Engineer: The surface our binder covers is a stretch of helices on a DUF1476 domain-containing protein from Pseudomonadota. It mixes greasy side chains with many glutamates and a few positive charges. The binder is a nanobody, and both chains are numbered straight through from their first residue.

Target: MGRLFEDRERAEELLFARSEEARFLAHCNALRKLAAYAGERRGLDMQATETYAETLISLSVEGHRDAELLEQVRADIAARNDTIDASEMTAVFGRCLASAAEEMRATR

Starting nanobody: QVQLVESGGGVVQPGRSLRLSCAASGSFSSIPWMGWYRQAPGKQRELVASISSSGGHINYADSVKGRFTISRDNSKNTMYLQMNSLKPEDTAVYYCYAIALVPVVSGGEILELYWGQGTQVTVSS

The predicted pose of the binder on its target:
């Protein structure tokens, strides 16, 4: 596959890429779970919940931080006259992250 | 499993255009996201463009905005990257990726990441 320098550089890039991929994928799966939680509280059907998940993931890809995403989710829940405080929202997301990590470990 | 097959790479002069295609096949419930990464020699892999299944969420790297257009045809499970006004700094291996919803043994579904083999794009005078 080419010269030794090219092989070493490719190996380093592959290791870095796999680490970032795993974090990105875990985060995407966690956001999907967060959208499902919010969808249930907001009375969304399955299709609307999937669209909401895509929205949260796209905001994350666009550079929004988790705190901003959680505040958006809280606002969306509040628009349905159902409230969740910031600490509870953070705890929910923590469970989404843990659940996503467990699922990914089980499929790998 | 999901397979991604890329096509459309090549060698072109600066200012010209290329169109990349990426066709997905295999076992999946849906493909919520597809996109392109590229990697130039000696550089980190970078996102070029991404698109959601609905087409409502499209992202571009700043370096390609206004020159590249991503689209997808869900009936063919195929994504396209139209690359106009190509520059030497666009020279890279372009990888398509897909985030697909696939079944797991436990009876649920999970998002998984799949990559194509990569296609070389070379822009030189």
């Amino acid at each position: 596959m080419g010269r030794l320098f090219e092989d070493r550089e490719r190996a380093e890039e592959l290791l870095f890429a796999r680490s970032e991929e795993a974090r990105f994928l875990a985060h995407c799966n966690a956001l999907r779970k967060l959208a499902a939680y919010a969808g249930e509280r907001r009375g969304l059907d399955m299709q609307a919940t999937e669209t909401y998940a895509e929205t949260l993931i796209s905001l994350s890809v666009e550079g929004h931080r988790d705190a901003e995403l959680l505040e958006q989710v809280r606002a969306d829940i509040a628009a349905r006259n159902d409230t969740i405080d910031a600490s509870e929202m953070t705890a929910v997301f923590g469970r989404c992250l843990a659940s996503a990590a467990e699922e990914m470990r089980a499929t790998r | 499993q999901v397979q991604l097959v890329e096509s459309g790479g090549g060698v072109v002069q600066p200012g010209r255009s290329l169109r990349l295609s990426c066709a997905a096949s295999g076992s999946f419930s849906s493909i919520p996201w597809m996109g392109w990464y590229r990697q130039a020699p000696g550089k980190q892999r970078e996102l070029v463009a991404s698109i959601s299944s609905s087409g409502g969420h499209i992202n571009y790297a700043d370096s390609v905005k206004g020159r590249f257009t991503i689209s997808r045809d869900n009936s063919k499970n195929t994504m396209y990257l139209q690359m106009n006004s190509l520059k030497p700094e666009d020279t890279a291996v372009y990888y398509c990726y897909a985030i697909a919803l696939v079944p797991v043994v436990s009876g649920g579904e999970i998002l998984e990441l799949y990559w194509g083999q990569g296609t070389q794009v070379t822009v030189s005078s």

How far can the comparisons be trusted?

Analyst: Both the structures and the binding verdicts are computed, with nothing measured, so every outcome is a prediction. The starting design is the first reference. Most of its contacts come from CDR3, with W33 in CDR1 and S53 and H57 in CDR2 adding to them.

Engineer: Start in CDR3 with I99->N. Does predicted binding to the target drop?

Analyst: In the reference, I99 packs against the target's F24. Yes, predicted binding drops, and by a wide margin, so the reference stays. The model gives N99 no placement worth trusting. A likely reason is polarity: an amide is a poor partner for a greasy neighbor such as F24.

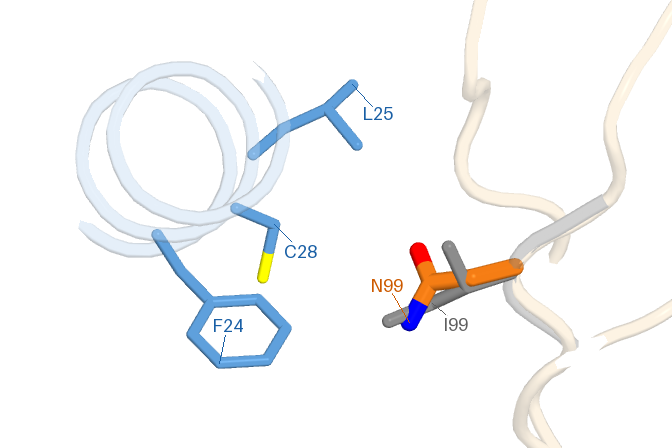
Close-up of I99->N laid onto the earlier design's pose, near target residues F24, L25 and C28, with the old side chain gray, the new one orange and the target blue. Dashes in these pictures mark polar contacts in a single prediction; the description keeps to bonds found in a majority of the models.

Engineer: Same position, but I99->L. Does this bring about stronger predicted binding than the reference?

Analyst: The residue being replaced is again the I99 that sits on the target's F24. Yes, stronger binding is predicted, and this candidate becomes the reference. L99 now packs on the target's C28, and the whole pose shifts. Leucine keeps the greasy character while changing the shape, which may suit this spot better.

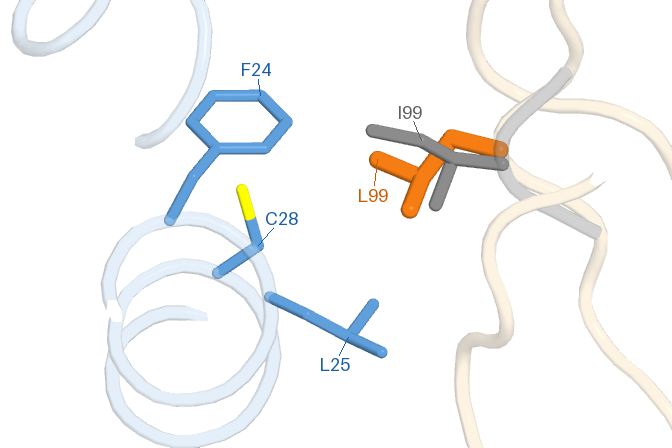
Close-up of I99->L near target residues F24, L25 and C28.

Engineer: Now a triple change on top of L99: S53->R/E109->N/I110->T. What happens to predicted binding?

Analyst: In the reference, S53 hydrogen-bonds to the target's E54, E109 forms a salt bridge with its R32, and I110 packs on its E103 and M104. Binding probably deteriorates, so the reference stays. R53 does gain salt bridges with the target's E50 and E54, and T110 a hydrogen bond to N29. But N109 keeps only a backbone hydrogen bond to R32, I110's packing is gone, and the binder's V104 loses the target's T107. Those losses may outweigh the new charge pairs, though the trio can't be split into separate effects.

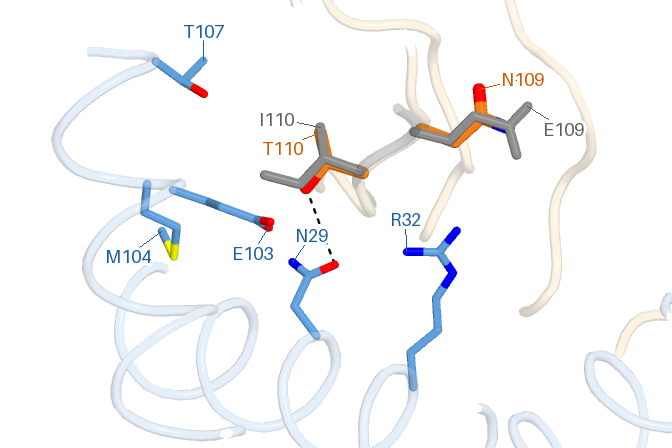
Close-up of I110->T and E109->N near target residues N29, R32, E103, M104 and T107.

Engineer: Judge L111->R, also in CDR3: does predicted binding drop?

Analyst: L111 packs on the target's C28, N29 and R32, and its backbone hydrogen-bonds to N29. Yes, the predicted drop is large, and the reference is unchanged. R111 has no reliable placement. Arginine brings a positive charge close to the target's own R32, which probably repels it.

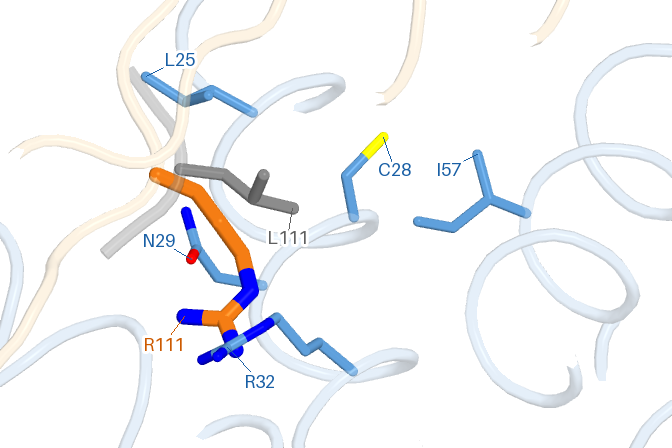
Close-up of L111->R laid onto the earlier design's pose, near target residues L25, C28, N29, R32 and I57.

Engineer: And L111->P, which carries no charge? Is predicted binding stronger than the reference's?

Analyst: The same leucine contacts are at stake, including the backbone bond to the target's N29. No, binding is predicted to weaken greatly, and the reference holds. P111 can't be placed with confidence either. Proline is rigid, so it may disturb the backbone on which that bond depends.

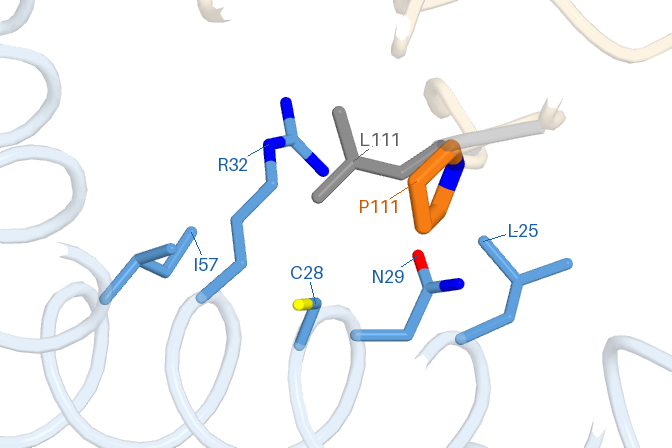
Close-up of L111->P laid onto the earlier design's pose, near target residues L25, C28, N29, R32 and I57.

Engineer: Over to CDR1, with W33->I. What happens to predicted binding?

Analyst: W33 packs on the target's S58. Binding probably improves, and by a large step, so this candidate is the new reference. I33 packs on the target's I57 instead, and the binder's S52 now reaches E54. A smaller greasy side chain may simply fit better beside I57 than a bulky tryptophan.

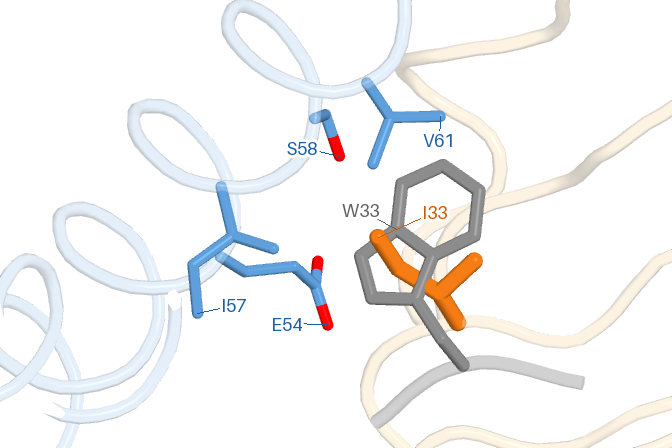
Close-up of W33->I near target residues E54, I57, S58 and V61.

Engineer: With I33 in place, try L101->I in CDR3. Does predicted binding drop?

Analyst: L101 packs on the target's R32. Yes, it drops, and the reference stays. I101 still packs on R32, so its own contact doesn't explain the result. The differences are next door: L99 moves from the target's C28 to F24, and L111 loses its packing on N29. The altered shape at 101 may unsettle those neighbors.

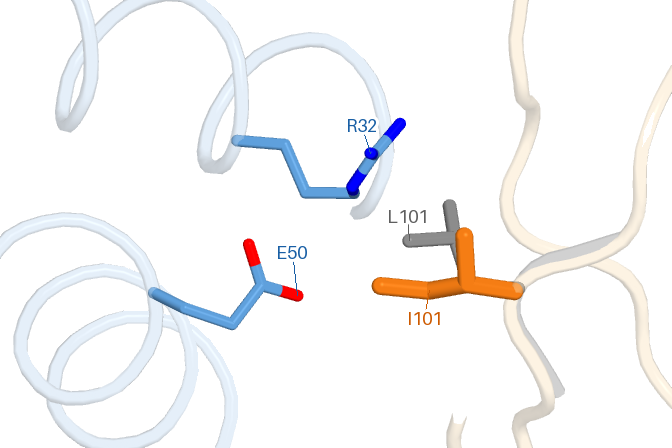
Close-up of L101->I near target residues R32 and E50.

Engineer: E109->R reverses a charge. Is predicted binding stronger than the reference's?

Analyst: In this reference, E109 has only marginal contact with the target's R32 and E103. No, predicted binding roughly matches the reference, which is kept. R109 makes a backbone hydrogen bond to R32. That bond may offset the awkwardness of two positive side chains near each other.

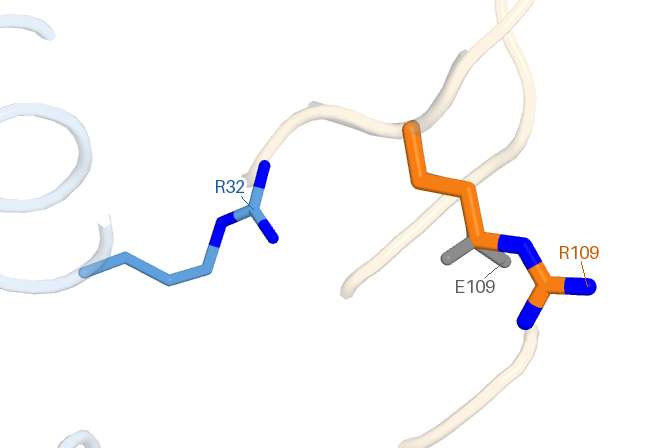
Close-up of E109->R near target residue R32.

Engineer: In CDR2, S53->P. What happens to predicted binding?

Analyst: S53 lies close to the target's E54 but hardly engages it. Binding probably deteriorates sharply, and the reference stays. P53 does pack on E54, yet the binder's S52 loses that same glutamate and L99 swaps the target's C28 for F24. Proline's rigidity may be reshaping the loop at its neighbors' expense.

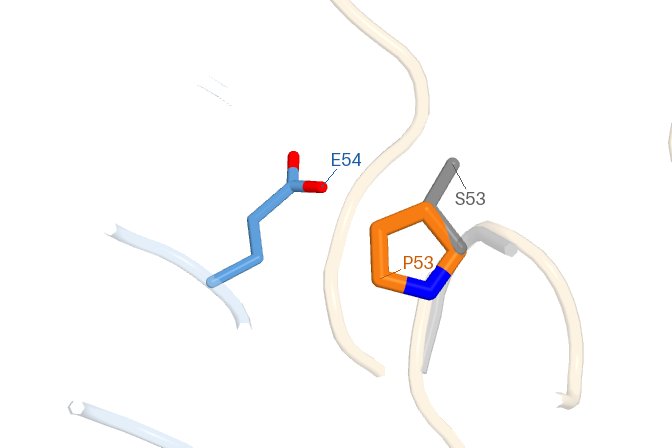
Close-up of S53->P near target residue E54.

Engineer: Another trio: S53->T/L99->V/L101->I. Does predicted binding drop?

Analyst: S53 contributes little, L99 packs on the target's C28 and I57, and L101 packs on its R32. Yes, it drops a long way, leaving the reference in place. None of the three new residues has a trustworthy position. L101->I is also predicted to weaken binding when made alone, but the shares of the other two can't be told apart. Valine's smaller side chain may fill the space at 99 less well.

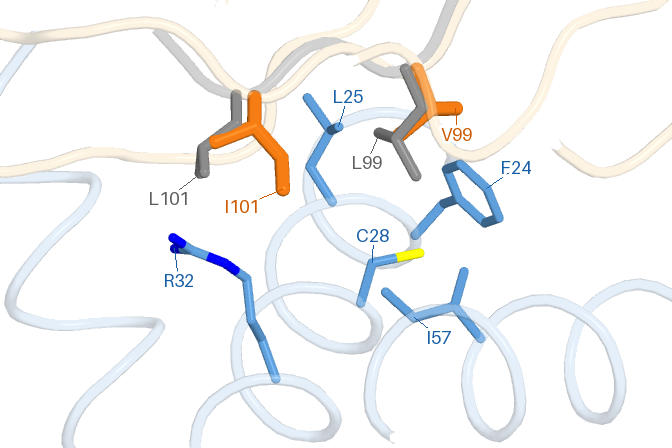
Close-up of L99->V and L101->I near target residues F24, L25, C28, R32 and I57.

Engineer: Then take position 99 by itself, with L99->A. Is predicted binding stronger than the reference's?

Analyst: The leucine's packing on the target's C28 and I57 is what's being trimmed. No, predicted binding weakens greatly, and the reference stays. A99 has no lasting contact with the target, and S52 loses E54. The binder's W115 picks up packing on the target's E21, but that evidently doesn't compensate. Alanine is probably too small to cover the greasy patch.

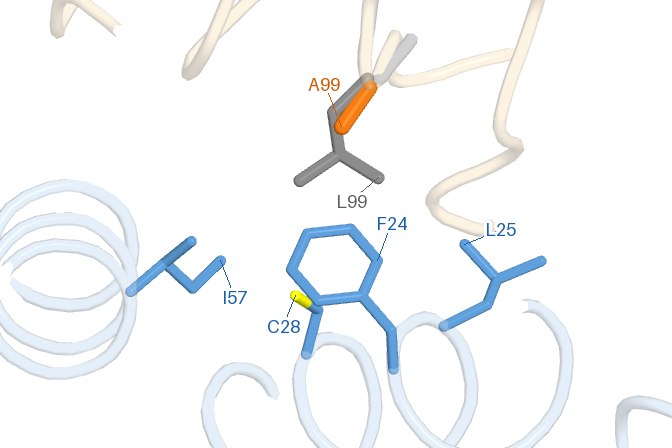
Close-up of L99->A near target residues F24, L25, C28 and I57.

Engineer: Next, S52->D in CDR2. What happens to predicted binding?

Analyst: S52 packs on the target's E54. Binding probably deteriorates, again by a large amount, so the reference remains. D52 has no dependable placement. The likely problem is charge: an aspartate facing a glutamate puts two negatives together.

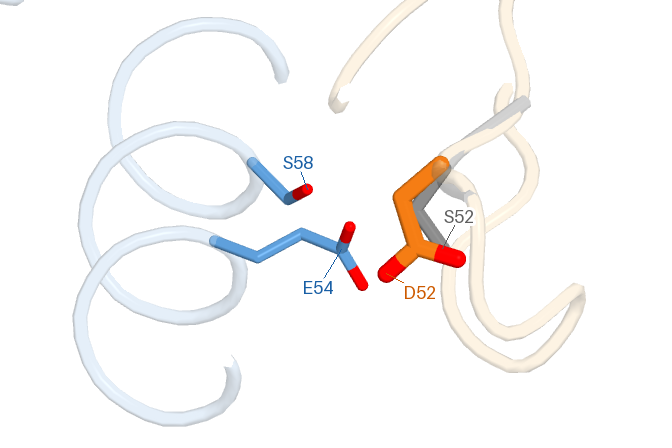
Close-up of S52->D laid onto the earlier design's pose, near target residues E54 and S58.

Engineer: Now S29->F/S53->R/V104->T together. Does predicted binding drop?

Analyst: S29 has no steady contact with the target, S53 scarcely meets E54, and V104 packs on T107. No, predicted binding climbs, and this candidate becomes the reference. R53 forms a salt bridge with the target's E54, T104 keeps the packing on T107, and F29 still has no steady contact. Nearby, H57 trades the target's T55 for E62, while S52 gives up E54. The opposite charges at R53 and E54 are a plausible help, but nothing here isolates that change from its companions.

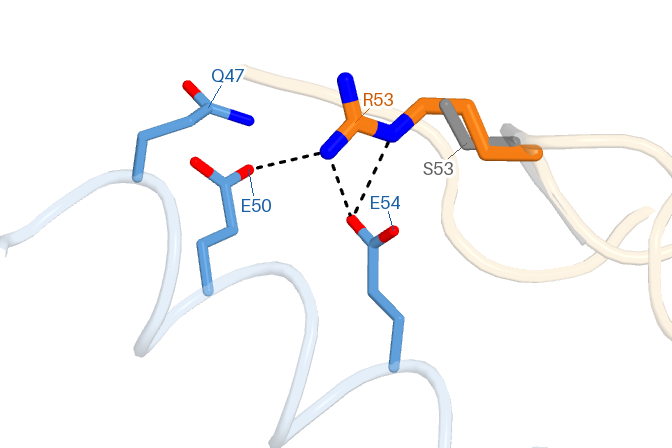
Close-up of S53->R near target residues Q47, E50 and E54.

Engineer: Back to L111, this time L111->F. Is predicted binding stronger than the reference's?

Analyst: L111 still packs on the target's C28, N29 and R32 and holds N29 through its backbone. No, binding is predicted to weaken, so the reference stays. F111 keeps all of those contacts and adds I57, so the contacts don't explain the loss. The bulk of an aromatic ring may carry a cost they don't show.

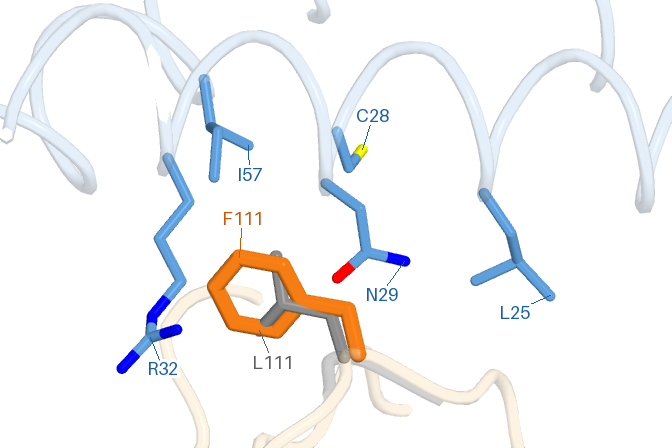
Close-up of L111->F near target residues L25, C28, N29, R32 and I57.

Engineer: E109->D keeps the charge but shortens the side chain. What happens to predicted binding?

Analyst: E109 has a salt bridge with the target's R32 in this reference. Binding probably stays level, and the reference is kept. D109 makes the same salt bridge, and W115 gains packing on the target's E21. Keeping the negative charge is likely why so little changes.

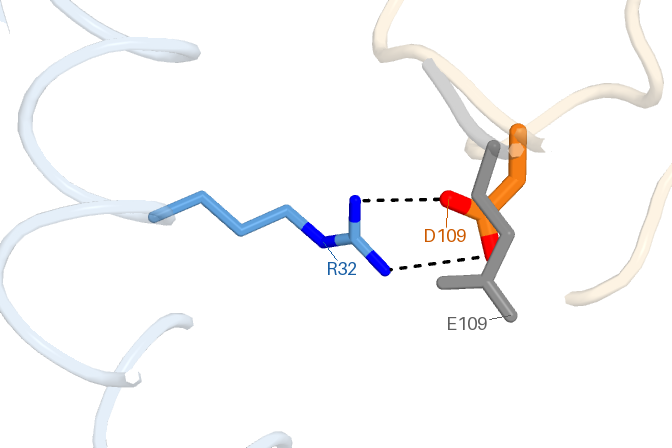
Close-up of E109->D near target residue R32.

Engineer: And H57->Y in CDR2: does predicted binding drop?

Analyst: H57 packs on the target's S58, L59 and E62 and hydrogen-bonds to E62. No, it holds about steady, and the reference stands. Y57 keeps all the packing but loses the hydrogen bond. Tyrosine is also aromatic, so its packing may make up for that loss.

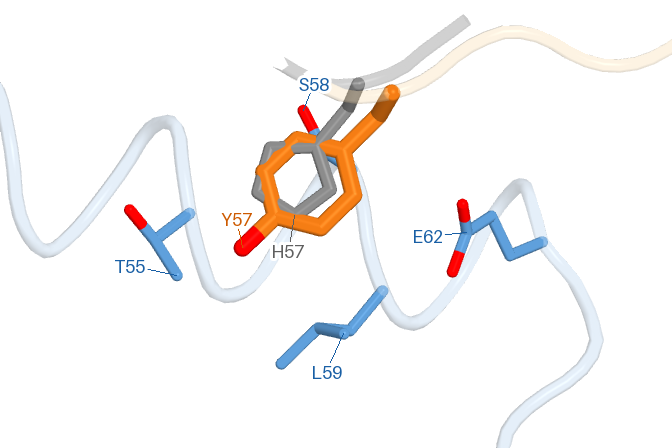
Close-up of H57->Y near target residues T55, S58, L59 and E62.

Engineer: Which design comes out on top, and what does it teach about this target?

Analyst: The best is the reference that carries S29->F, W33->I, S53->R, I99->L and V104->T, predicted to bind far better than the start. Whether it really binds is unknown.

Final nanobody: QVQLVESGGGVVQPGRSLRLSCAASGSFFSIPIMGWYRQAPGKQRELVASISRSGGHINYADSVKGRFTISRDNSKNTMYLQMNSLKPEDTAVYYCYALALVPTVSGGEILELYWGQGTQVTVSS

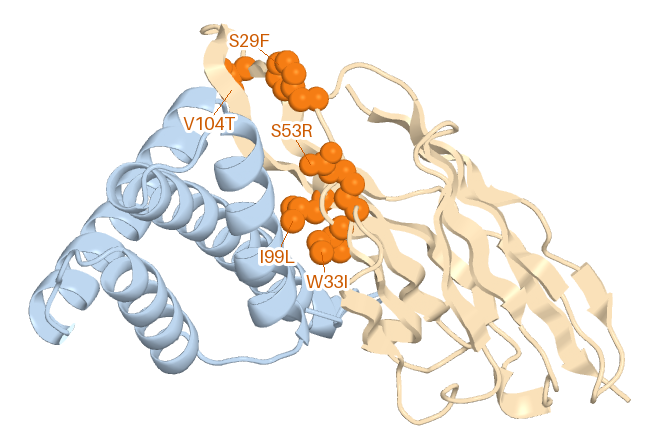
The whole final complex, target pale blue and binder pale orange, with the side chains that differ from the start as orange spheres.

Engineer: So what does this target want from a binder?

Analyst: The predictions favor a greasy CDR3 core. Leucine is the best choice tried at 99, beside the target's C28; asparagine and alanine there both look very costly. Leucine is also favored at 111, against C28, N29 and R32, where arginine, proline and phenylalanine all lose, and at 101 it is preferred to isoleucine. In CDR1, isoleucine at 33 is strongly favored over tryptophan.

Around the target's E54, charge and loop shape matter. Avoid aspartate at 52 and proline at 53. Arginine at 53 can pair with E54, but it appears once in a losing trio and once in a winning one, so its own value remains unsettled. Positions 57 and 109 look more forgiving: tyrosine does about as well as histidine at 57, and at 109 aspartate and even arginine roughly match glutamate.